# A nanobody against ribosome-binding factor A

The target was bacterial ribosome-binding factor A: MPKEYSRSQRVVEQIRRELAELIRLEVKDPRVGFITLTDVEISPDYAHAKVFFTSMTGEESVPEILQGLRRASGFLRRELGRRVRIHTTPELHFHYDRSVEEGSRLSRLIDDAVREDEIRHRDDDN

The starting nanobody, numbered sequentially along its chain, was: EVQLVESGGGVVQPGGSLRLSCAASGSVSSINNMAWYRQAPGKQRELVALINFIGNTWSADSVKGRFTISRVNAKDTVYLQMNSLRPEDTALYYCYMQQFRGLPVTGYWGQGTLVTVSS

Modelled complex:
């Protein structure tokens, strides 16, 4: 029997998608202009959402980014409520996701090592 | 999936100008941030400039005032206008674009276009 998404999983995925689109298109504050959402976790009662992000401009810009996100949170929550039909629209709590930046650095190191190995294999005595 | 094609690199004298361009093709939808990175021989790749979907920009201190990033959303194309070029700007320049299809977003890199600043 195929597994179905639970109703809560569908709502969480919709919240993730709509919130990312709002930040991409509707938040005009330049302090938040270059963040990328990495995950959204919703409390069981839907009252609170943890919104994880990373920044292309690096960790030193995080205090400024958080300031802009706090100023935008009322707007984001309101627009989220209009786009997602849910019983309770959660309060948004933003958290910097250092783990994605660490993983991206490791992935680049692995990709570089693989590329070097492929070059060596290309130079094999055929 | 998305492919990026850069152009505009070349050899130029100090004080000169170049304009880089990079166009996305393939399954192009929901392109978010666009950026230029560069990598000089023996150095780590560094972010040079960023532009988001609504047009806000960021530039590294080393190029601020000399380089201007811009984009045309209808063409999924990003540009880097490089003025007052210096020998230390010599590098392989990479286009980078993020596509949003859900979380996490997907990043794409171009092949690189070489910029050489020498007399």
């Amino acid at each position: 029997m195929p597994k179905e998404y639970s109703r809560s999983q569908r709502v969480v995925e919709q919240i993730r998608r709509e919130l990312a689109e709002l930040i991409r298109l509707e938040v005009k504050d330049p302090r938040v202009g270059f963040i990328t959402l990495t995950d959204v976790e919703i409390s069981p009662d839907y009252a609170h959402a943890k919104v994880f992000f990373t920044s292309m401009t690096g960790e030193e810009s995080v205090p400024e980014i958080l300031q802009g996100l706090r100023r935008a949170s009322g707007f984001l929550r309101r627009e989220l409520g209009r786009r997602v039909r849910i019983h309770t629209t959660p309060e948004l709590h933003f958290h910097y996701d250092r783990s994605v930046e660490e993983g991206s650095r490791l992935s680049r190191l692995i990709d570089d090592a693989v590329r070097e190995d492929e070059i060596r294999h290309r130079d094999d005595d055929n | 999936e998305v492919q990026l094609v850069e152009s505009g690199g070349g050899v130029v004298q100090p004080g000169g100008s170049l304009r880089l361009s990079c166009a996305a093709s393939g399954s192009v939808s929901s392109i978010n941030n666009m950026a230029w990175y560069r990598q000089a021989p023996g150095k780590q790749r560094e972010l040079v400039a960023l532009i988001n979907f609504i047009g806000n920009t960021w530039s590294a201190d080393s190029v601020k005032g000399r380089f201007t990033i811009s984009r045309v959303n209808a063409k999924d194309t990003v540009y880097l206008q490089m003025n007052s070029l210096r020998p230390e700007d010599t590098a392989l320049y990479y286009c980078y674009m993020q596509q949003f299809r859900g979380l996490p977003v997907t990043g794409y890199w171009g092949q690189g276009t070489l910029v050489t600043v020498s007399s």

Every structure and binding outcome described here came from computation, not measurement.

## Around the target's F34 and M56

Trial 1 made the changes S30T/A35F in the binder's CDR1, where S30 had grazed the target's R24 and A35 its M56. The mutant was expected to bind far less avidly than the starting design, which remained the working design. No reliable pose emerged. Phenylalanine may have been too bulky for alanine's place, but the changes were not separated.

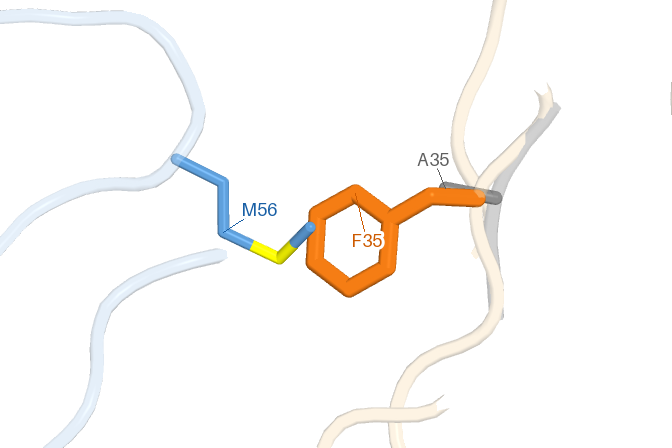
A35F overlaid on the earlier pose near target M56, with the old side chain gray, the new one orange and target residues blue. These views use one predicted model apiece and draw its polar contacts as dashes; the text follows the consensus of the predictions, so the two can differ.

Trial 2 tried L50W in CDR2, where the leucine had rested against the target's F34 and M56. The predicted outcome was a large loss of binding, and the change was dropped. The complex could not be modelled with confidence. Tryptophan suits hydrophobic neighbours, but its double ring probably needed more room than this spot offered.

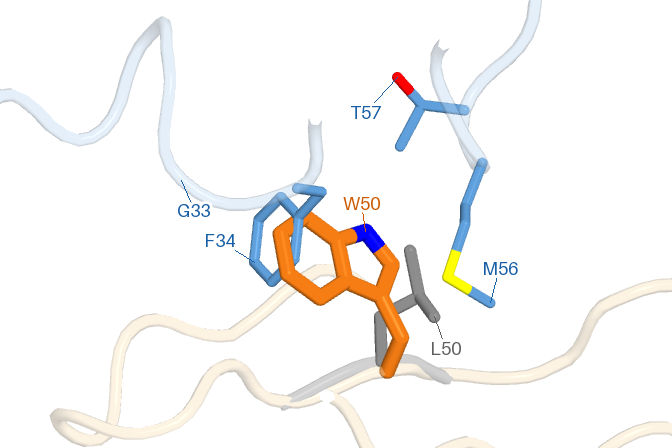
L50W overlaid on the earlier pose, with target G33, F34, M56 and T57.

Trial 3 combined N52F/F100Y. The binder's N52 had hydrogen-bonded to the backbone of target G33 and touched F34, while F100, in CDR3, had leaned on A20 in a target helix. When the pair went in, predicted affinity fell steeply, so it was set aside. The pose was uncertain. Phenylalanine cannot make asparagine's side-chain hydrogen bond, a plausible cost, though neither change could be blamed individually.

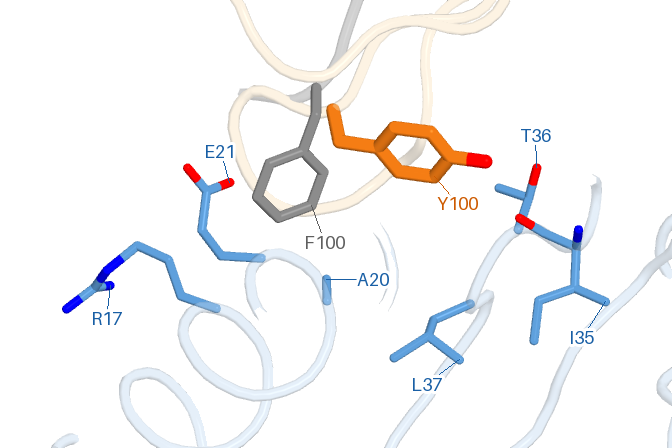
F100Y overlaid on the earlier pose, with target A20, E21, T36 and L37.

Trial 4 tested W58F/Y96H. The binder's W58 had lain against the target's F34 and T57, and Y96 against M56. The takeaway was that predicted binding deteriorated, and the working design stood. F58 kept the same partners, but H96 hardly reached M56. Both rings had shrunk, so the pair probably buried less hydrophobic surface.

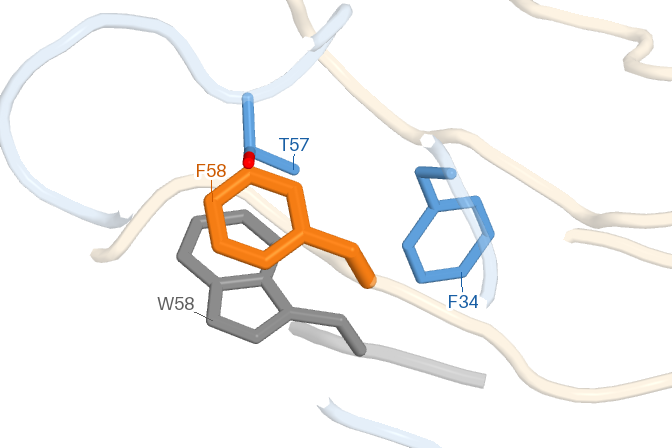
W58F beside target F34 and T57.

## The target's R24 and L25 and the neighbouring loop

Trial 5 introduced I31M/F53Y. The backbone of binder I31 had hydrogen-bonded to the target's R24, and F53 had covered R24 and L25. Built from the working design, this variant was predicted to be much the weaker binder and went no further. It had no dependable pose. A flexible methionine might have unsettled CDR1, or a hydroxyl might have suited L25 poorly.

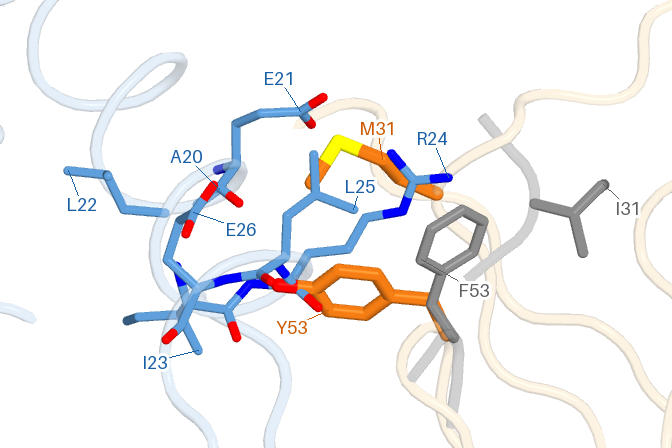
I31M/F53Y overlaid on the earlier pose, around target R24 and L25.

Trial 6 made L50I/N56F in CDR2. L50 had contacted the target's F34 and M56, and N56 only its P30. What happened to predicted binding was that it went up, and this became the working design. I50 kept leucine's partners, while F56 spread over the target's K28, D29, P30 and F34, although binder F53 lost touch with R24. An aromatic face plausibly suited the proline ring and lysine's aliphatic stem, but the two changes shared the result.

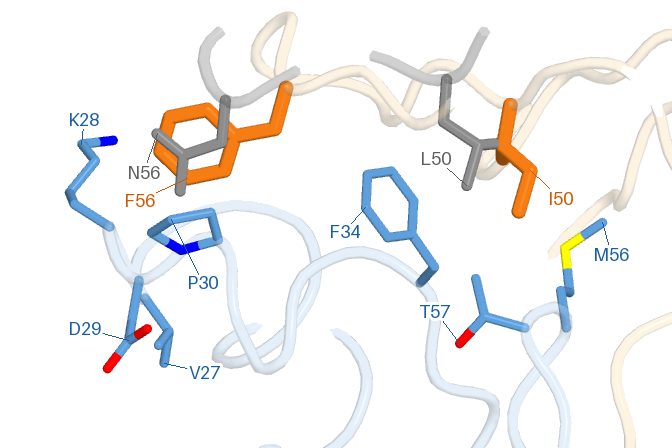
L50I/N56F with target K28, D29, P30, F34 and M56.

Trial 7 tried I54F in CDR2, where the isoleucine had sat against the target's L25. The mutant was expected to bind far less avidly than the working design and was discarded. Yet F54 touched the whole target stretch from R24 to K28. The wider contact did not explain the loss, though the ring may have crowded the end of the helix.

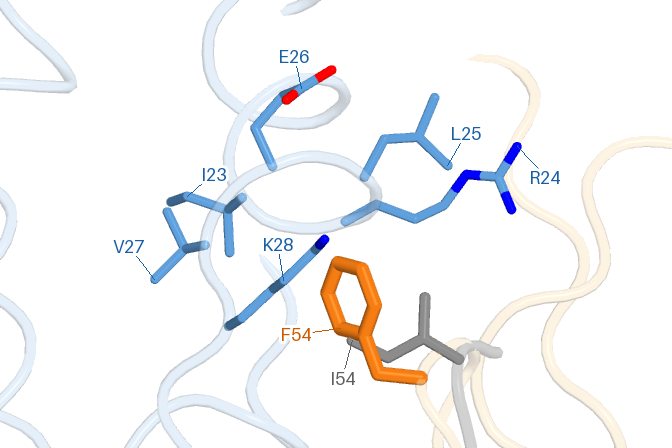
I54F beside target R24, L25, E26, V27 and K28.

Trial 8 paired I31S/F56L. Binder I31 had supplied the backbone hydrogen bond to target R24, and F56 had covered K28, D29, P30 and F34. The computed outcome was a large loss of binding, and neither change was kept. No trustworthy pose was found. Leucine lacks a flat face for that loop, but the serine could equally have been responsible.

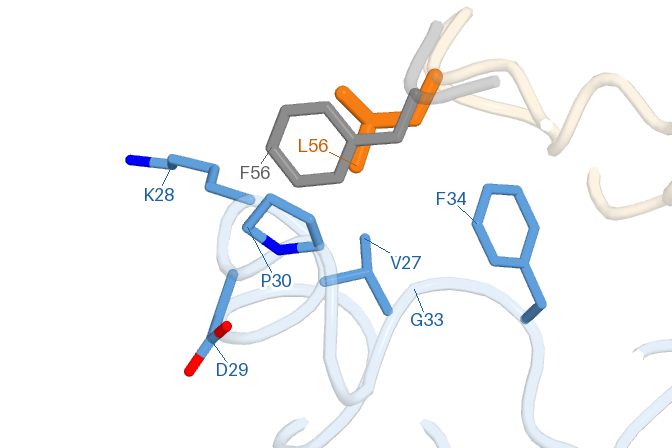
F56L near target K28, D29, P30 and F34.

Trial 9 took I31S alone, at the residue whose backbone had bonded to target R24. With serine in the binder, predicted affinity fell sharply, leaving the working design unchanged. The pose was again unreliable. A backbone bond needs no particular side chain, so the contacts offered no explanation. Still, the serine sufficed for a loss in this setting, which left F56L unjudged.

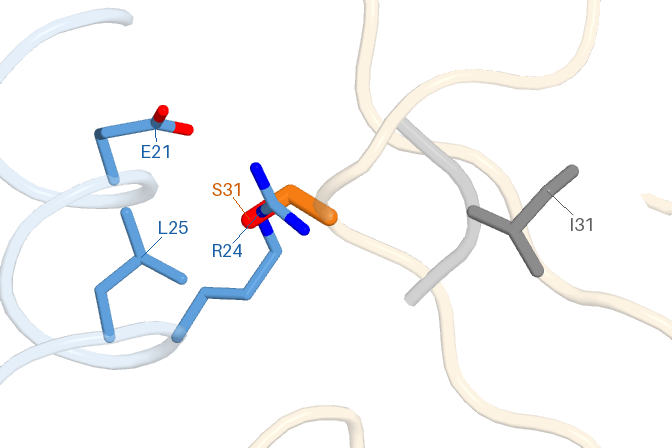
I31S overlaid on the earlier pose, with target E21, R24 and L25.

Trial 10 tested A35P/F56K. Binder A35 had just brushed the target's M56, while F56 had lain across the K28 to P30 loop and F34. The takeaway was that predicted binding deteriorated badly, so both were left behind. No convincing pose resulted. Proline may have distorted the binder's strand, or lysine may have put an unwelcome positive charge near target K28.

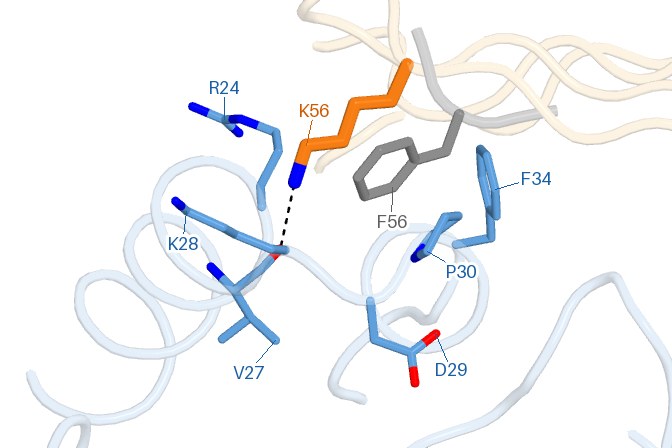
F56K near target K28, D29, P30 and F34.

Trial 11 made I50L/F56H. I50 had touched the target's F34 and M56, and F56 its K28, D29, P30 and F34. This variant of the working design was predicted to be the weaker binder and was not adopted. L50 kept the same partners and binder F53 regained R24, but H56 reached only K28 and P30. The smaller, more polar ring probably covered the loop less well, though the leucine may also have mattered.

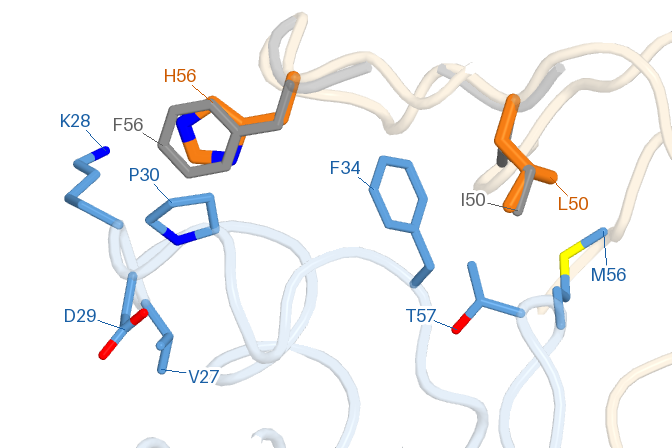
I50L/F56H with target K28, P30, F34 and M56.

## The binder's CDR1 and CDR2 at F34 and M56

Trial 12 combined A35M/I50V. Binder A35 had lain at the fringe of target M56, and I50 against both F34 and M56. Predicted binding went a long way down, and the working design stayed. The pose could not be trusted. Methionine may have overfilled one space, or valine underfilled the other.

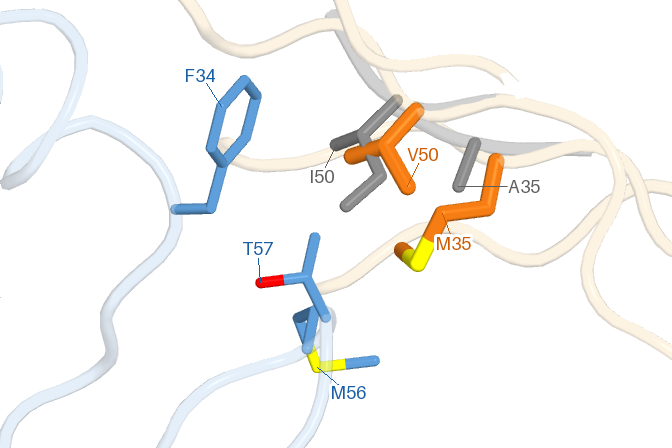
A35M/I50V near target F34, M56 and T57.

Trial 13 tried N33F in CDR1, where the asparagine had touched only the target's M56. The mutant was expected to bind more avidly and became the working design. F33 contacted the target's F34, I35 and M56, so a hydrophobic ring seemed a better match for this nonpolar patch than an amide. Elsewhere, binder N32 traded packing on R24 for a hydrogen bond to it, while I54 let go of target L25 and L103 of target R16.

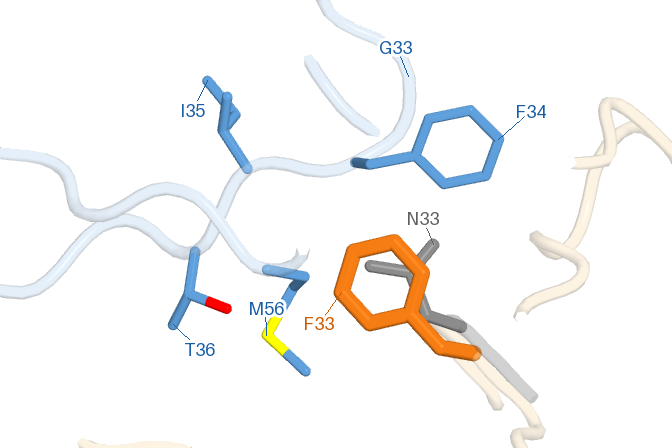
N33F with target F34, I35 and M56.

Trial 14 tested I50L by itself, where isoleucine had nestled against the target's F34 and M56. The predicted outcome was a large loss of binding, so isoleucine stayed. L50 touched the same residues, and the contacts did not account for the difference. Isoleucine branches closer to the backbone, and that shape may have fitted better, at least with F33 and F56 present.

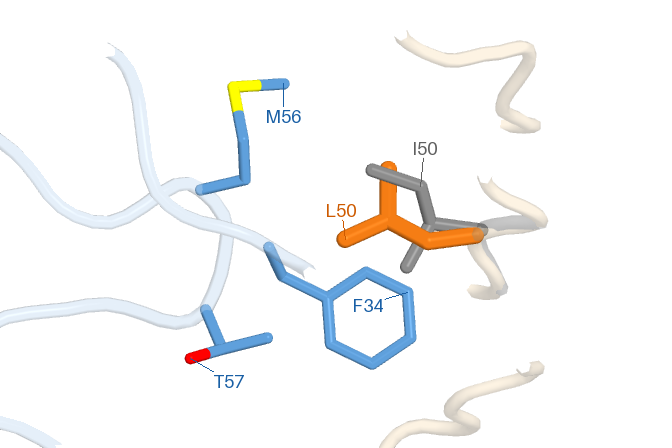
I50L with the old binder overlaid on the new pose, beside target F34, M56 and T57.

Trial 15 made F33N/F56S. In the working design, F33 had contacted the target's F34, I35 and M56, and F56 its K28, P30 and F34. When both went in, predicted affinity fell heavily, and the pair was rejected. N33 retained only M56, and S56 merely skimmed F34. Binder residues 31 and 32 also lost their hydrogen bonds to target R24. Some packing returned elsewhere, but apparently too little to replace the rings.

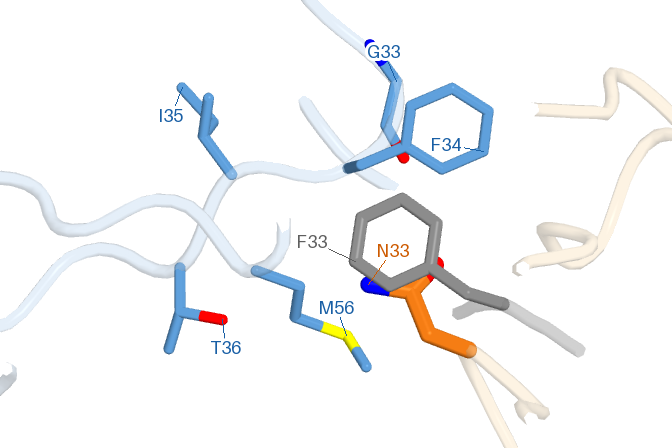
F33N with target F34, I35 and M56.

## Between the target's R24 and the I35 to L37 strand

Trial 16 paired N32Q/F33S. Binder N32 had hydrogen-bonded to target R24, and F33 had rested on F34, I35 and M56. The takeaway was that predicted binding deteriorated, and the working design was retained. Q32 lay against R24 and hydrogen-bonded to the backbone of I35, and binder L103 picked up target V40. However, S33 scarcely touched M56, and I31 lost its bond to R24. The new contacts probably could not repay the missing ring.

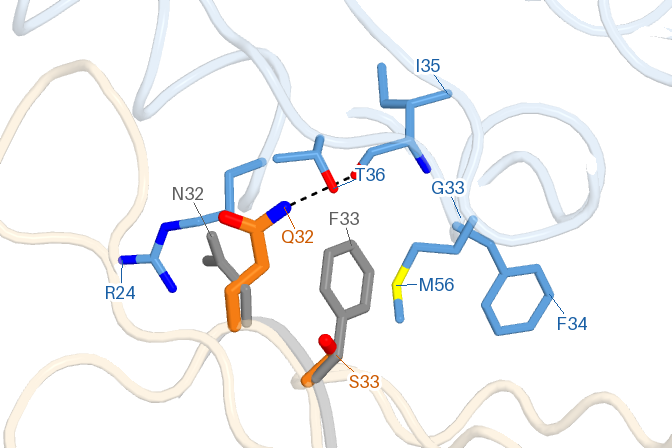
N32Q/F33S with target R24, F34, I35 and M56.

Trial 17 combined I31S/F100Y. Binder I31 had made its backbone hydrogen bond to target R24, and F100 had touched A20 and E21. Built from the working design, this variant was predicted to be the stronger binder and was carried forward. S31 kept the backbone bond. Y100 contacted A20, R24 and T36 and hydrogen-bonded to the backbone of L37, plausibly tying the ring to the strand through its hydroxyl. Binder F33 gained G33, I54 regained L25 and L103 regained R16, while N32 lost its bond to R24. Both changes had appeared in losing variants, so their effects seemed to depend on context, and neither could take sole credit.

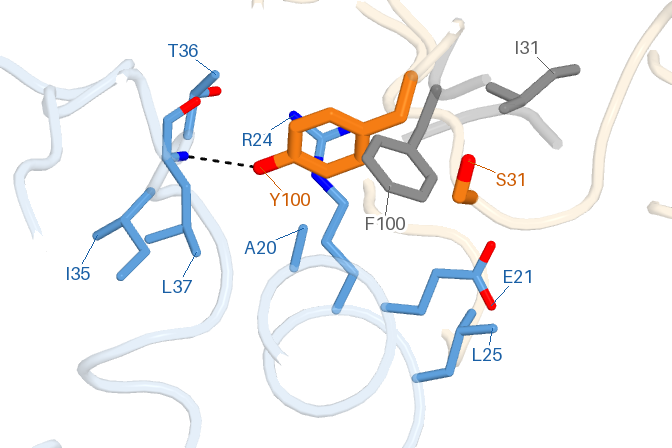
I31S/F100Y with target A20, R24, T36 and L37.

## The whole interface

The best design carried I31S/N33F/L50I/N56F/F100Y. It had a confidently modelled interface and was predicted to bind far better than the start.

Its sequence was: EVQLVESGGGVVQPGGSLRLSCAASGSVSSSNFMAWYRQAPGKQRELVAIINFIGFTWSADSVKGRFTISRVNAKDTVYLQMNSLRPEDTALYYCYMQQYRGLPVTGYWGQGTLVTVSS

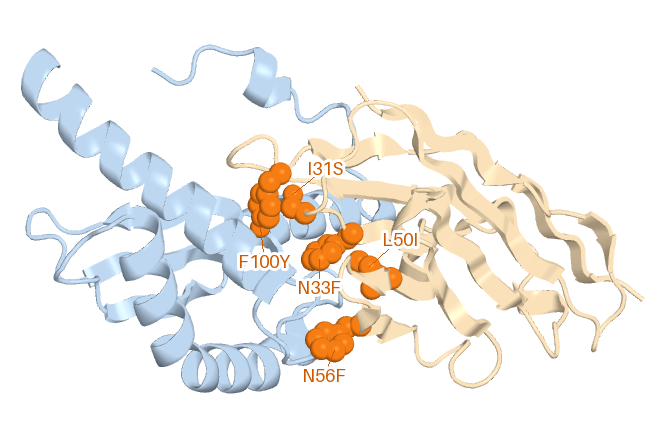
The final complex, with the target pale blue, the binder pale orange and the side chains that differ from the start as orange spheres.

The predictions favored hydrophobic cover around the target's F34 and M56: phenylalanine at binder position 33, isoleucine at 50, and the original W58 and Y96. They also favored phenylalanine at 56 over the target's K28 to P30 loop, with F53 and a compact I54 against L25.

Polar groups in the favored design had specific partners. The backbone of binder residue 31 bonded to target R24, N52 to the G33 backbone, Q98 to R24 and T36, and Y100 to the L37 backbone. The binder's L103 and V105 added nonpolar contact along that strand.

The predictions disfavored tryptophan or leucine at 50, phenylalanine at 54, and serine at 31 in a binder lacking F33 and Y100. Variants that replaced A35 or N52, or gave up the phenylalanine at 33 or 56, also fared worse, though always with a second change present. Overall, the predictions favored side chains that fitted their patch, and touching more of the target was not enough.